Target sequence: MEQLMEFFLKKGLRPFQLDTLMEELEQKLTHSELTTLLFLDYYGELSMSELAQQLGAPLSTLTSMIHRLQKRKLIQREKDLKDRRIYLVKLTADGEGVTQTAKKKINHLFDRVQMALTPQELQQFMSLAVKVAKAIQNESDQPQRNKETKLRNIPIED

Starting binder sequence: QSSIRAALAAPLFLLFSLLRLLPLKRRREEEEEEEEDEDEEEDEEFELSVSKHEVKIAVRMIMELAEEMEEEEHQ

Backbone model:
């Protein structure tokens, strides 16, 4: 167990870390920075509070990361047309380019994993994942409802 | 198909999220993070918070997928 852990820490984890997958990008990104770009690509735009909710992090700590992405010209902030007190964060053209490259690498990784496994191994992998998920859920048995729900209904006018 | 990718994506997301949470304060062989850049310390706390949140999301995704698969069990 300890030797296996040491191997993964030094060599085996690098291929699975998004930071390592991003070494070929023009700009290095932390995991949360990349995740932010992926959220913006999926939703189109998000307010700062919506981003904080998606990341599960306090709004105050998010601000410095957003400033770095803005300084790198990967995102921009625009006033919401419906509520001009709210700024929406969205990708720039450069941010879109970086994000599409990252999505291609992530998809390639998933394809390699899927092709390495038989249908039976995929089923076993899912069964094991459920077992792990239940173990984590029981240990963290706390009533933290709805905080981890994904942000489905981007604010729209009724 | 796309549903097969979704069934693969959730376990992999959980695995990667858990691996990011491993107590690799081990990178502290030299204990230098706080000296090089105060922004790096703040970033590490932020990244940890994000990774913990992602584990919770991944667990939720897996449990929802498992429930959907059970309901699609045919007779």
């Amino acid at each position: 167990m300890e030797q296996l852990m040491e191997f993964f820490l030094k060599k085996g984890l690098r291929p699975f870390q998004l930071d390592t997958l991003m070494e070929e990008l023009e700009q290095k990104l932390t995991h949360s920075e990349l995740t932010t770009l992926l959220f913006l690509d999926y939703y189109g735009e998000l307010s700062m509070s919506e981003l904080a909710q998606q990341l599960g992090a306090p709004l105050s700590t998010l601000t410095s990361m957003i400033h770095r992405l803005q300084k790198r010209k990967l995102i921009q902030r625009e006033k919401d047309l419906k509520d001009r007190r709210i700024y929406l964060v969205k990708l720039t053209a450069d941010g879109e380019g970086v994000t599409q490259t990252a999505k291609k690498k992530i998809n390639h990784l998933f394809d390699r994993v899927q092709m390495a496994l038989t249908p039976q191994e995929l089923q076993q992998f899912m069964s094991l994942a459920v077992k792990v998920a239940k173990a984590i859920q029981n240990e963290s048995d706390q009533p933290q409802r709805n905080k981890e729900t994904k942000l489905r209904n981007i604010p729209i006018e009724d | 198909q796309s549903s097969i990718r979704a069934a693969l994506a959730a376990p992999l997301f959980l695995l990667f999220s858990l691996l990011r949470l491993l107590p690799l304060k081990r990178r502290r062989e030299e204990e230098e993070e706080e000296e090089e850049d105060e922004d790096e310390e703040e970033d590490e706390e932020f990244e940890l918070s994000v990774s913990k949140h992602e584990v919770k999301i991944a667990v939720r995704m897996i449990m929802e997928l498992a429930e959907e698969m059970e309901e699609e069990e045919h007779q």

The target was a MarR-family DNA-binding transcriptional regulator from Thermoactinomycetaceae, and the binder a 75-residue minibinder. The site comprised a largely hydrophobic helical surface from target N107 to Q137 and a more polar region around target H31, S32 and Q54 to R68. Binder helix 1 lay mainly against the former, while helix 2 spanned both.

All structures and binding effects here were computed, and none was measured. Each candidate was compared with the parent sequence, meaning the best design so far, and its mutations were kept only if it improved on that.

## Candidate 1

The L22N/A66K variant was predicted to associate with the target far less readily than the parent sequence. It found no reliable binding mode. Binder L22 had only grazed the target, while A66 had rested on target V130, a greasy neighbor that may not suit lysine.

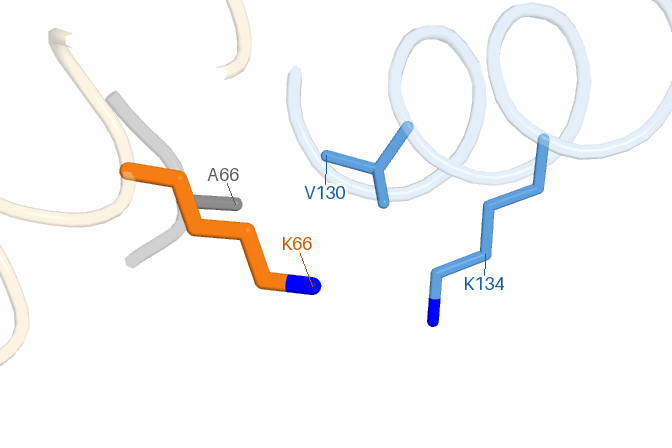
A66K overlaid on the parent pose near target V130 and K134, with the old side chain gray, the new one orange and target residues blue. Each close-up shows one of several predicted models, with close polar atoms joined by dashes; the description keeps to bonds found in a majority of the models.

## Candidate 2

With I4R/L12Y/E64D, predicted affinity slipped. The placement became uncertain. Binder I4 and E64 had contributed little contact, but L12 had sat among target F110, V113 and F125, where tyrosine's bulk and hydroxyl may have fitted poorly.

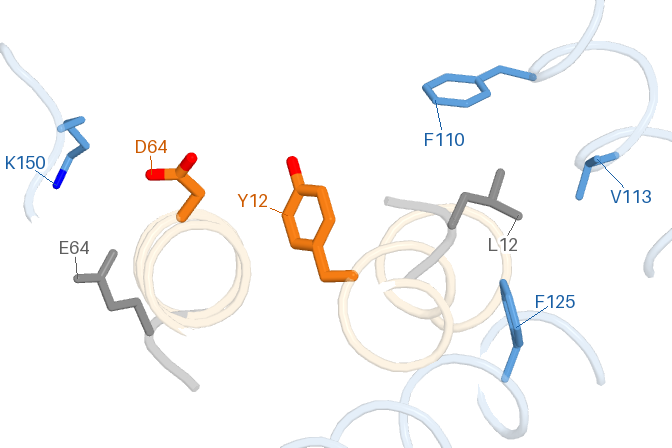
L12Y/E64D overlaid on the parent pose, with target F110, V113, F125 and K150.

## Candidate 3

Predicted affinity for the L8F/L15F/D43I/M63L variant went up, making it the parent sequence. Binder F8 kept leucine's contacts with target V113, Q114 and F125 and reached F110 and L122 too, plausibly filling that hydrophobic patch better. Binder L63 added target A133 alongside K134, I43 swapped a salt bridge with target R68 for packing, and F15 made no consistent contact. Individual contributions were not separated.

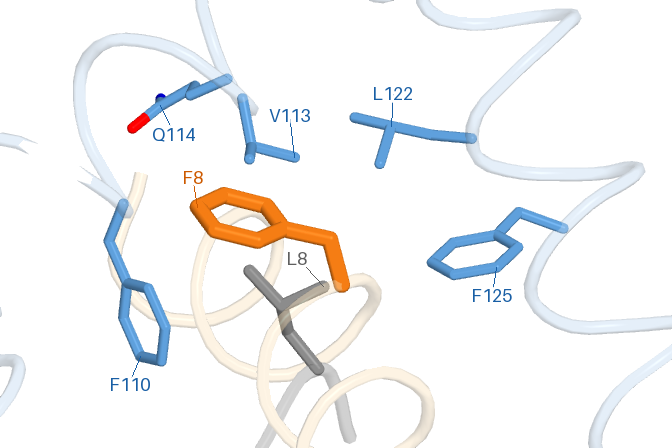
L8F with target F110, V113, Q114, L122 and F125.

## Candidate 4

A7P/E47F/V59P was predicted to reduce affinity sharply. No dependable complex emerged. Prolines in both helices probably disturbed the backbone, including where binder V59 had met target A133 and I136. Phenylalanine also could not replace binder E47's side-chain hydrogen bonds to target T30 and S32.

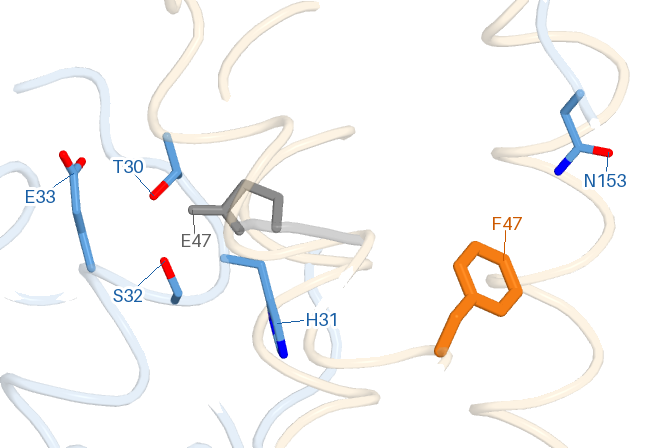
E47F overlaid on the parent pose, with target T30, H31, S32 and E33.

## Candidate 5

Introducing A9R/E54Q/V59A/I62V lowered predicted affinity. The binder shifted. Its R9 gained a hydrogen bond to target N107, but Q54 abandoned glutamate's bond to target H31 for T35, F39 and the backbone of target Q54. Binder A59 still touched target A133 and I136, while V62 lost target M126. Losing the H31 bond and thinning the packing may have outweighed the gains.

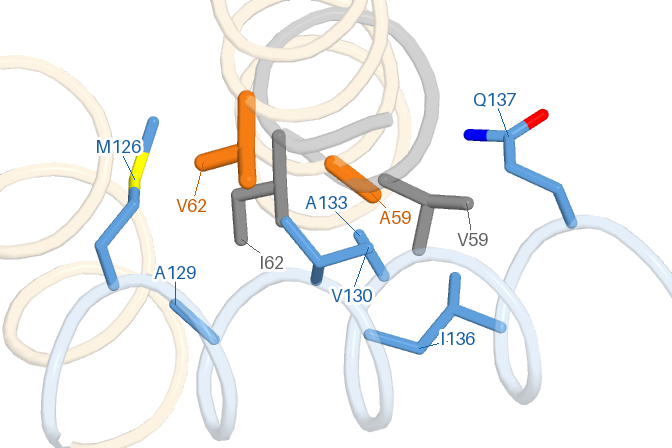
I62V/V59A with target M126, A129, V130, A133 and I136.

## Candidate 6

The R5S/P11Q/L14D/F16Y variant was predicted to associate much less readily than the parent sequence. Its position was unresolved. Serine could not keep binder R5's salt bridge to target D111. Binder P11 had touched target F125, M126 and A129, and L14 target V132, so a charge at position 14 seems particularly costly.

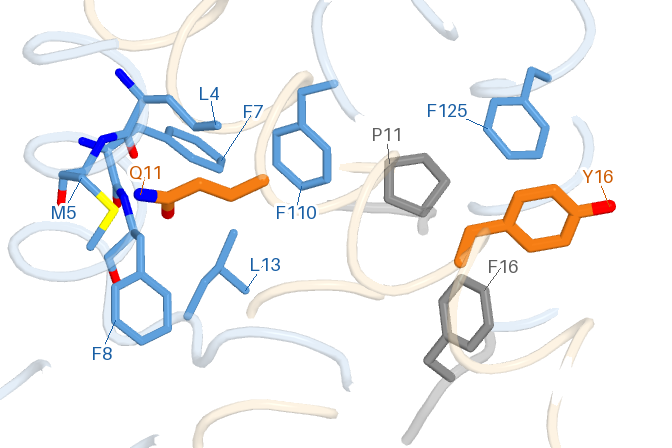
P11Q/F16Y overlaid on the parent pose, with target L13, F110 and F125.

## Candidate 7

With P11S/F46L, modelled affinity climbed, and this became the parent sequence. Binder S11 retained only target F125, while L46 kept target S32 and M65 but released A57, T61 and L62. Elsewhere, binder S49 reached target A57 and L63 reached target Q137. The reduced contacts at the mutated sites do not explain the gain, though replacing proline may have steadied helix 1.

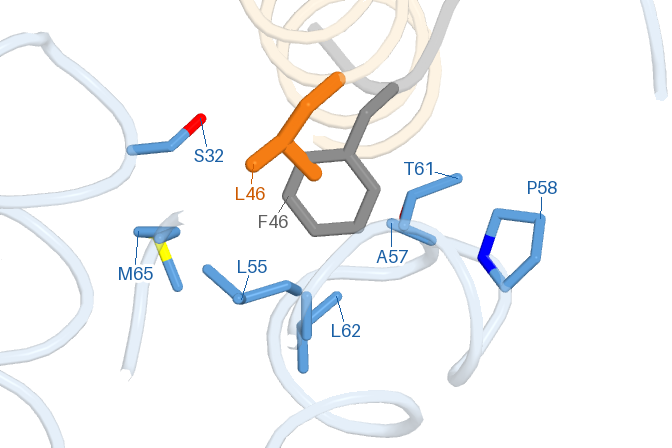
F46L with target S32, A57, T61, L62 and M65.

## Candidate 8

Predicted affinity for the L18M/I43N/V59T/I62L variant stayed about the same, so the parent sequence remained. Binder M18 added target V132, N43 hydrogen-bonded to target R68, and E42 gained bonds to the target backbone. However, binder T59 lost target I136 and L62 lost target A133, so gains and losses perhaps cancelled.

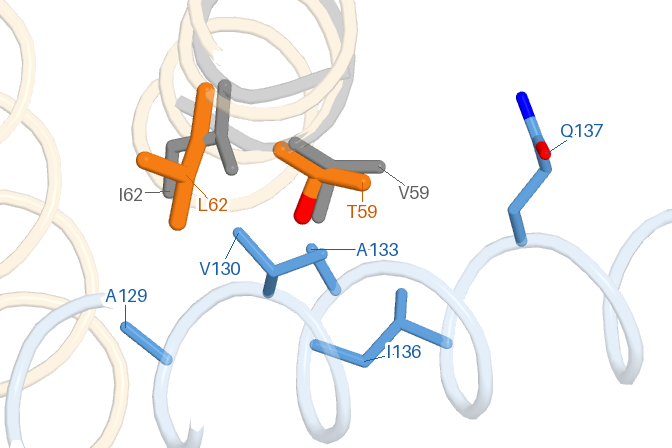
I62L/V59T with target A129, V130, A133 and I136.

## Candidate 9

H53D/L63D was predicted to reduce affinity greatly. The binder had no convincing placement. Its H53 had hydrogen-bonded to the backbone of target Q54 and lain against L55 and G56, while its L63 had covered target A133, K134 and Q137. Short, charged aspartates probably replaced neither surface.

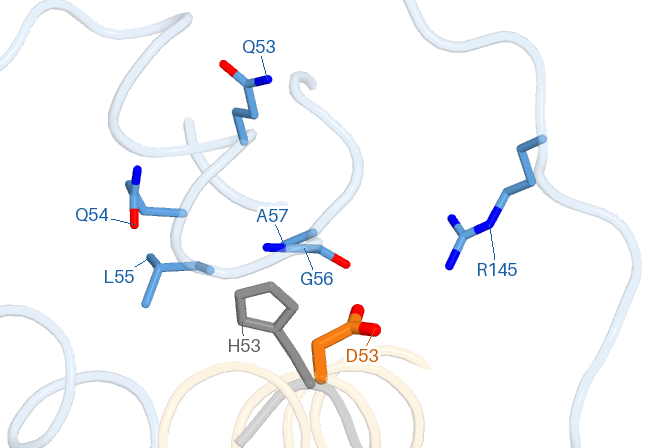
H53D with target Q53, Q54, L55 and G56.

## Candidate 10

Introducing F8N/H53L lowered predicted affinity steeply. No trustworthy pose remained. Asparagine was likely too small and polar for the patch around target V113, L122 and F125, and leucine could not make histidine's hydrogen bond to the backbone of target Q54.

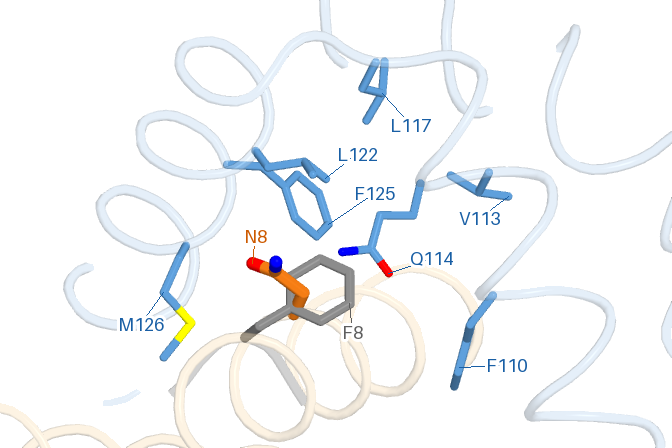
F8N with target V113, Q114, L117, L122 and F125.

## Candidate 11

The L14G/L19V/I62A/L63Y variant was predicted to associate far less readily than the parent sequence. It could not be placed reliably. Glycine and alanine removed side-chain bulk that had met target V132 and A129, V130 and A133, respectively. Glycine may also have loosened helix 1, and tyrosine may have crowded target K134.

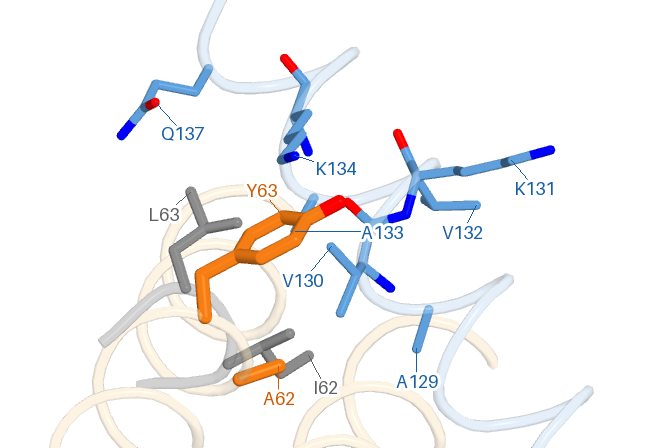
L63Y/I62A overlaid on the parent pose, with target A129, V130, A133, K134 and Q137.

## Candidate 12

With V50I/K52L/E54L, computed affinity fell a long way. Binder I50 added target S32 and T35, and L54 touched target T35 and F39. But the hydrogen bonds from binder E54 and R20 to target H31 vanished, as did K52's to the backbone of target E157. Extra hydrophobic contact apparently could not compensate.

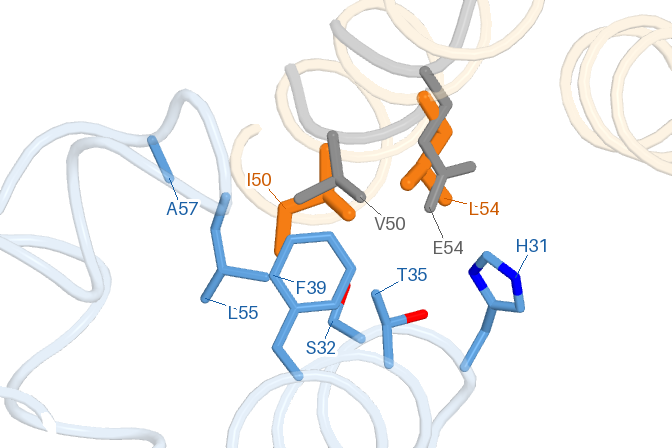
V50I/E54L with target H31, S32, T35, F39 and L55.

## Candidate 13

Predicted affinity for the A9R/F16L/E47D variant went up, making it the parent sequence. Binder R9 kept alanine's contact with target F110 and added a hydrogen bond to N107 and a salt bridge to D111. Binder L16 also reached target F110, while the shorter D47 gave up target T30, kept its bonds to S32 and touched H31. A9R had also appeared in candidate 5, so its effect may depend on the accompanying mutations.

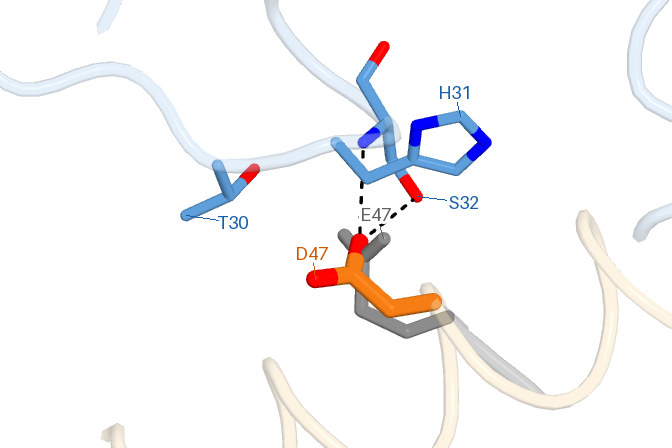
E47D with target T30, H31 and S32.

## Candidate 14

F8I/R20T/V50N was predicted to reduce affinity severely. The binding mode was left undefined. Isoleucine lacked the reach of the ring that had spanned target V113 to F125, threonine was probably too short to bond to target H31, and asparagine put a polar group where valine had met target L55.

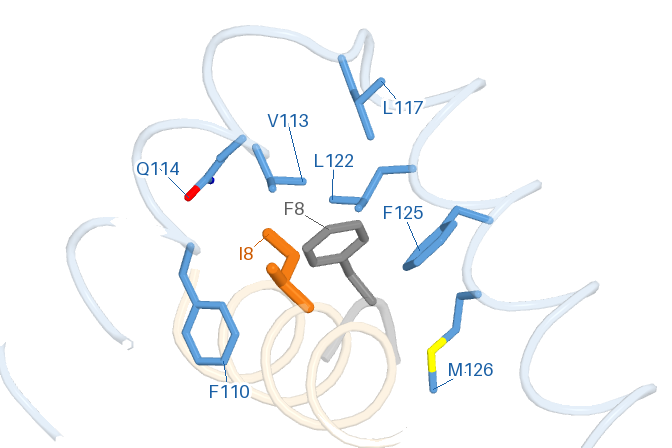
F8I with target F110, V113, Q114, L122 and F125.

## Candidate 15

Introducing F8Y/S11V/E32S/A66I lowered predicted affinity drastically. No credible pose was found. Tyrosine may have brought an unpaired hydroxyl into the hydrophobic patch, while branched residues at binder positions 11 and 66 could have crowded target F125 and V130. Binder E32 had made no lasting contact.

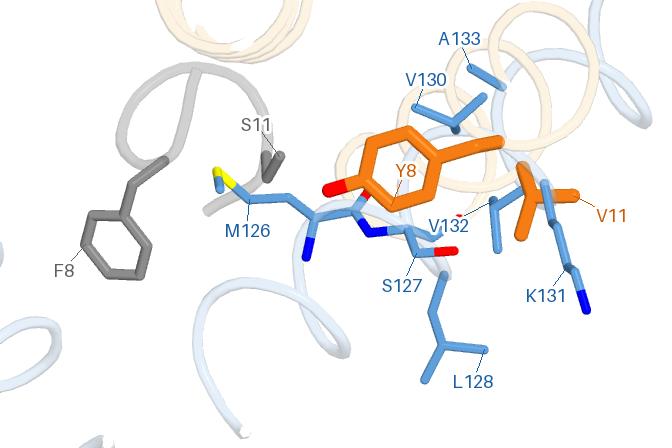
F8Y/S11V overlaid on the parent pose, with target M126, L128, V130 and V132.

## Candidate 16

The A7V/L63E variant was predicted to associate much less readily than the parent sequence. Its placement was unreliable. Binder A7 had only brushed target M126. Although glutamate might have paired with target K134, this result and candidate 9 suggested that binder position 63 needed nonpolar packing more than charge.

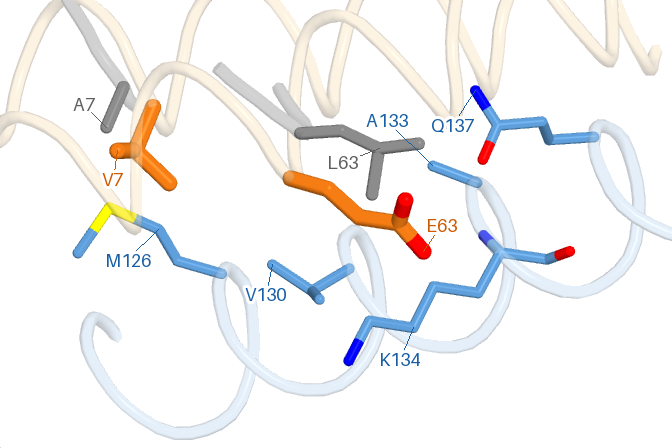
L63E/A7V overlaid on the parent pose, with target M126, A133, K134 and Q137.

## Candidate 17

With S51T/I62V, predicted affinity climbed, and both mutations were kept. Binder T51 still only skimmed target H31, and V62 retained target A129, V130 and A133. Elsewhere, binder S11 gained target M126 and L14 gained target A133. Valine may have let the helices settle closer, but I62V also appeared in candidate 5 and cannot be credited alone.

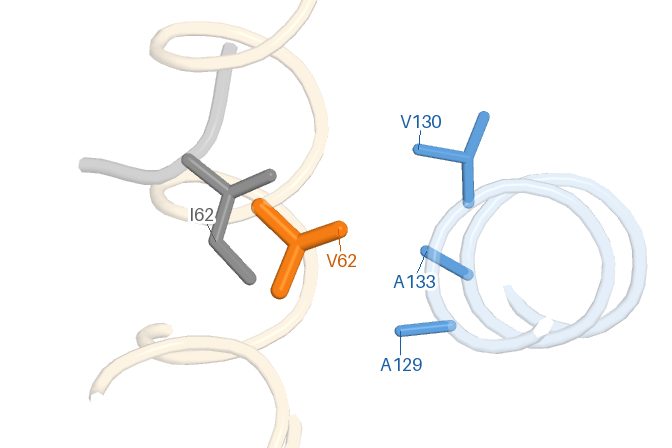
I62V with target A129, V130 and A133.

## What the predictions favored

Candidate 17 was the best overall, with a confidently modelled interface and far higher predicted affinity than the start. It carried L8F/A9R/P11S/L15F/F16L/D43I/F46L/E47D/S51T/I62V/M63L.

Final binder sequence: QSSIRAAFRASLFLFLSLLRLLPLKRRREEEEEEEEDEDEEEIEELDLSVTKHEVKIAVRMVLELAEEMEEEEHQ

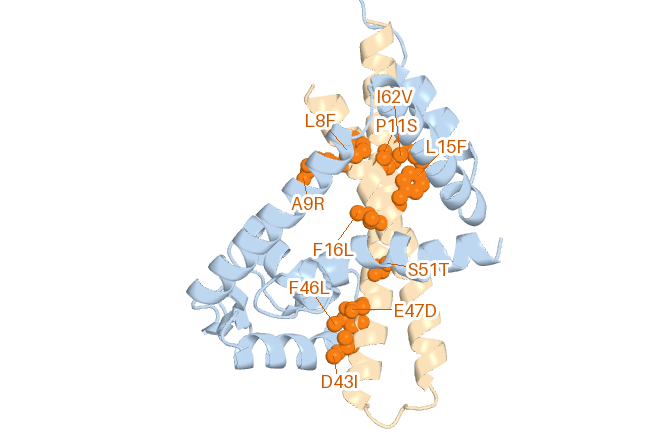
The final complex, with the target pale blue, the binder pale orange and side chains differing from the start as orange spheres.

Mutations always came in groups, so these preferences are inferences. Against the target surface from F110 to I136, the predictions favored a hydrophobic binder face: phenylalanine at 8 and 15, leucine at 12, 14 and 16, and medium-sized aliphatic residues at 59, 62 and 63. Binder arginines at 5 and 9 paired with target D111 at its edge.

In the polar region, they favored an acid at binder 47 for target S32, glutamate at 54 and arginine at 20 beside target H31, and histidine at 53 and valine at 50 against target L55. Leucine sufficed at binder 46.

They argued against prolines at binder 7 and 59, acids at 14 and 63, hydroxylated rings at 8 and 12, smaller side chains at 8, and trading the hydrogen bonds to target H31 or S32 for hydrophobic bulk.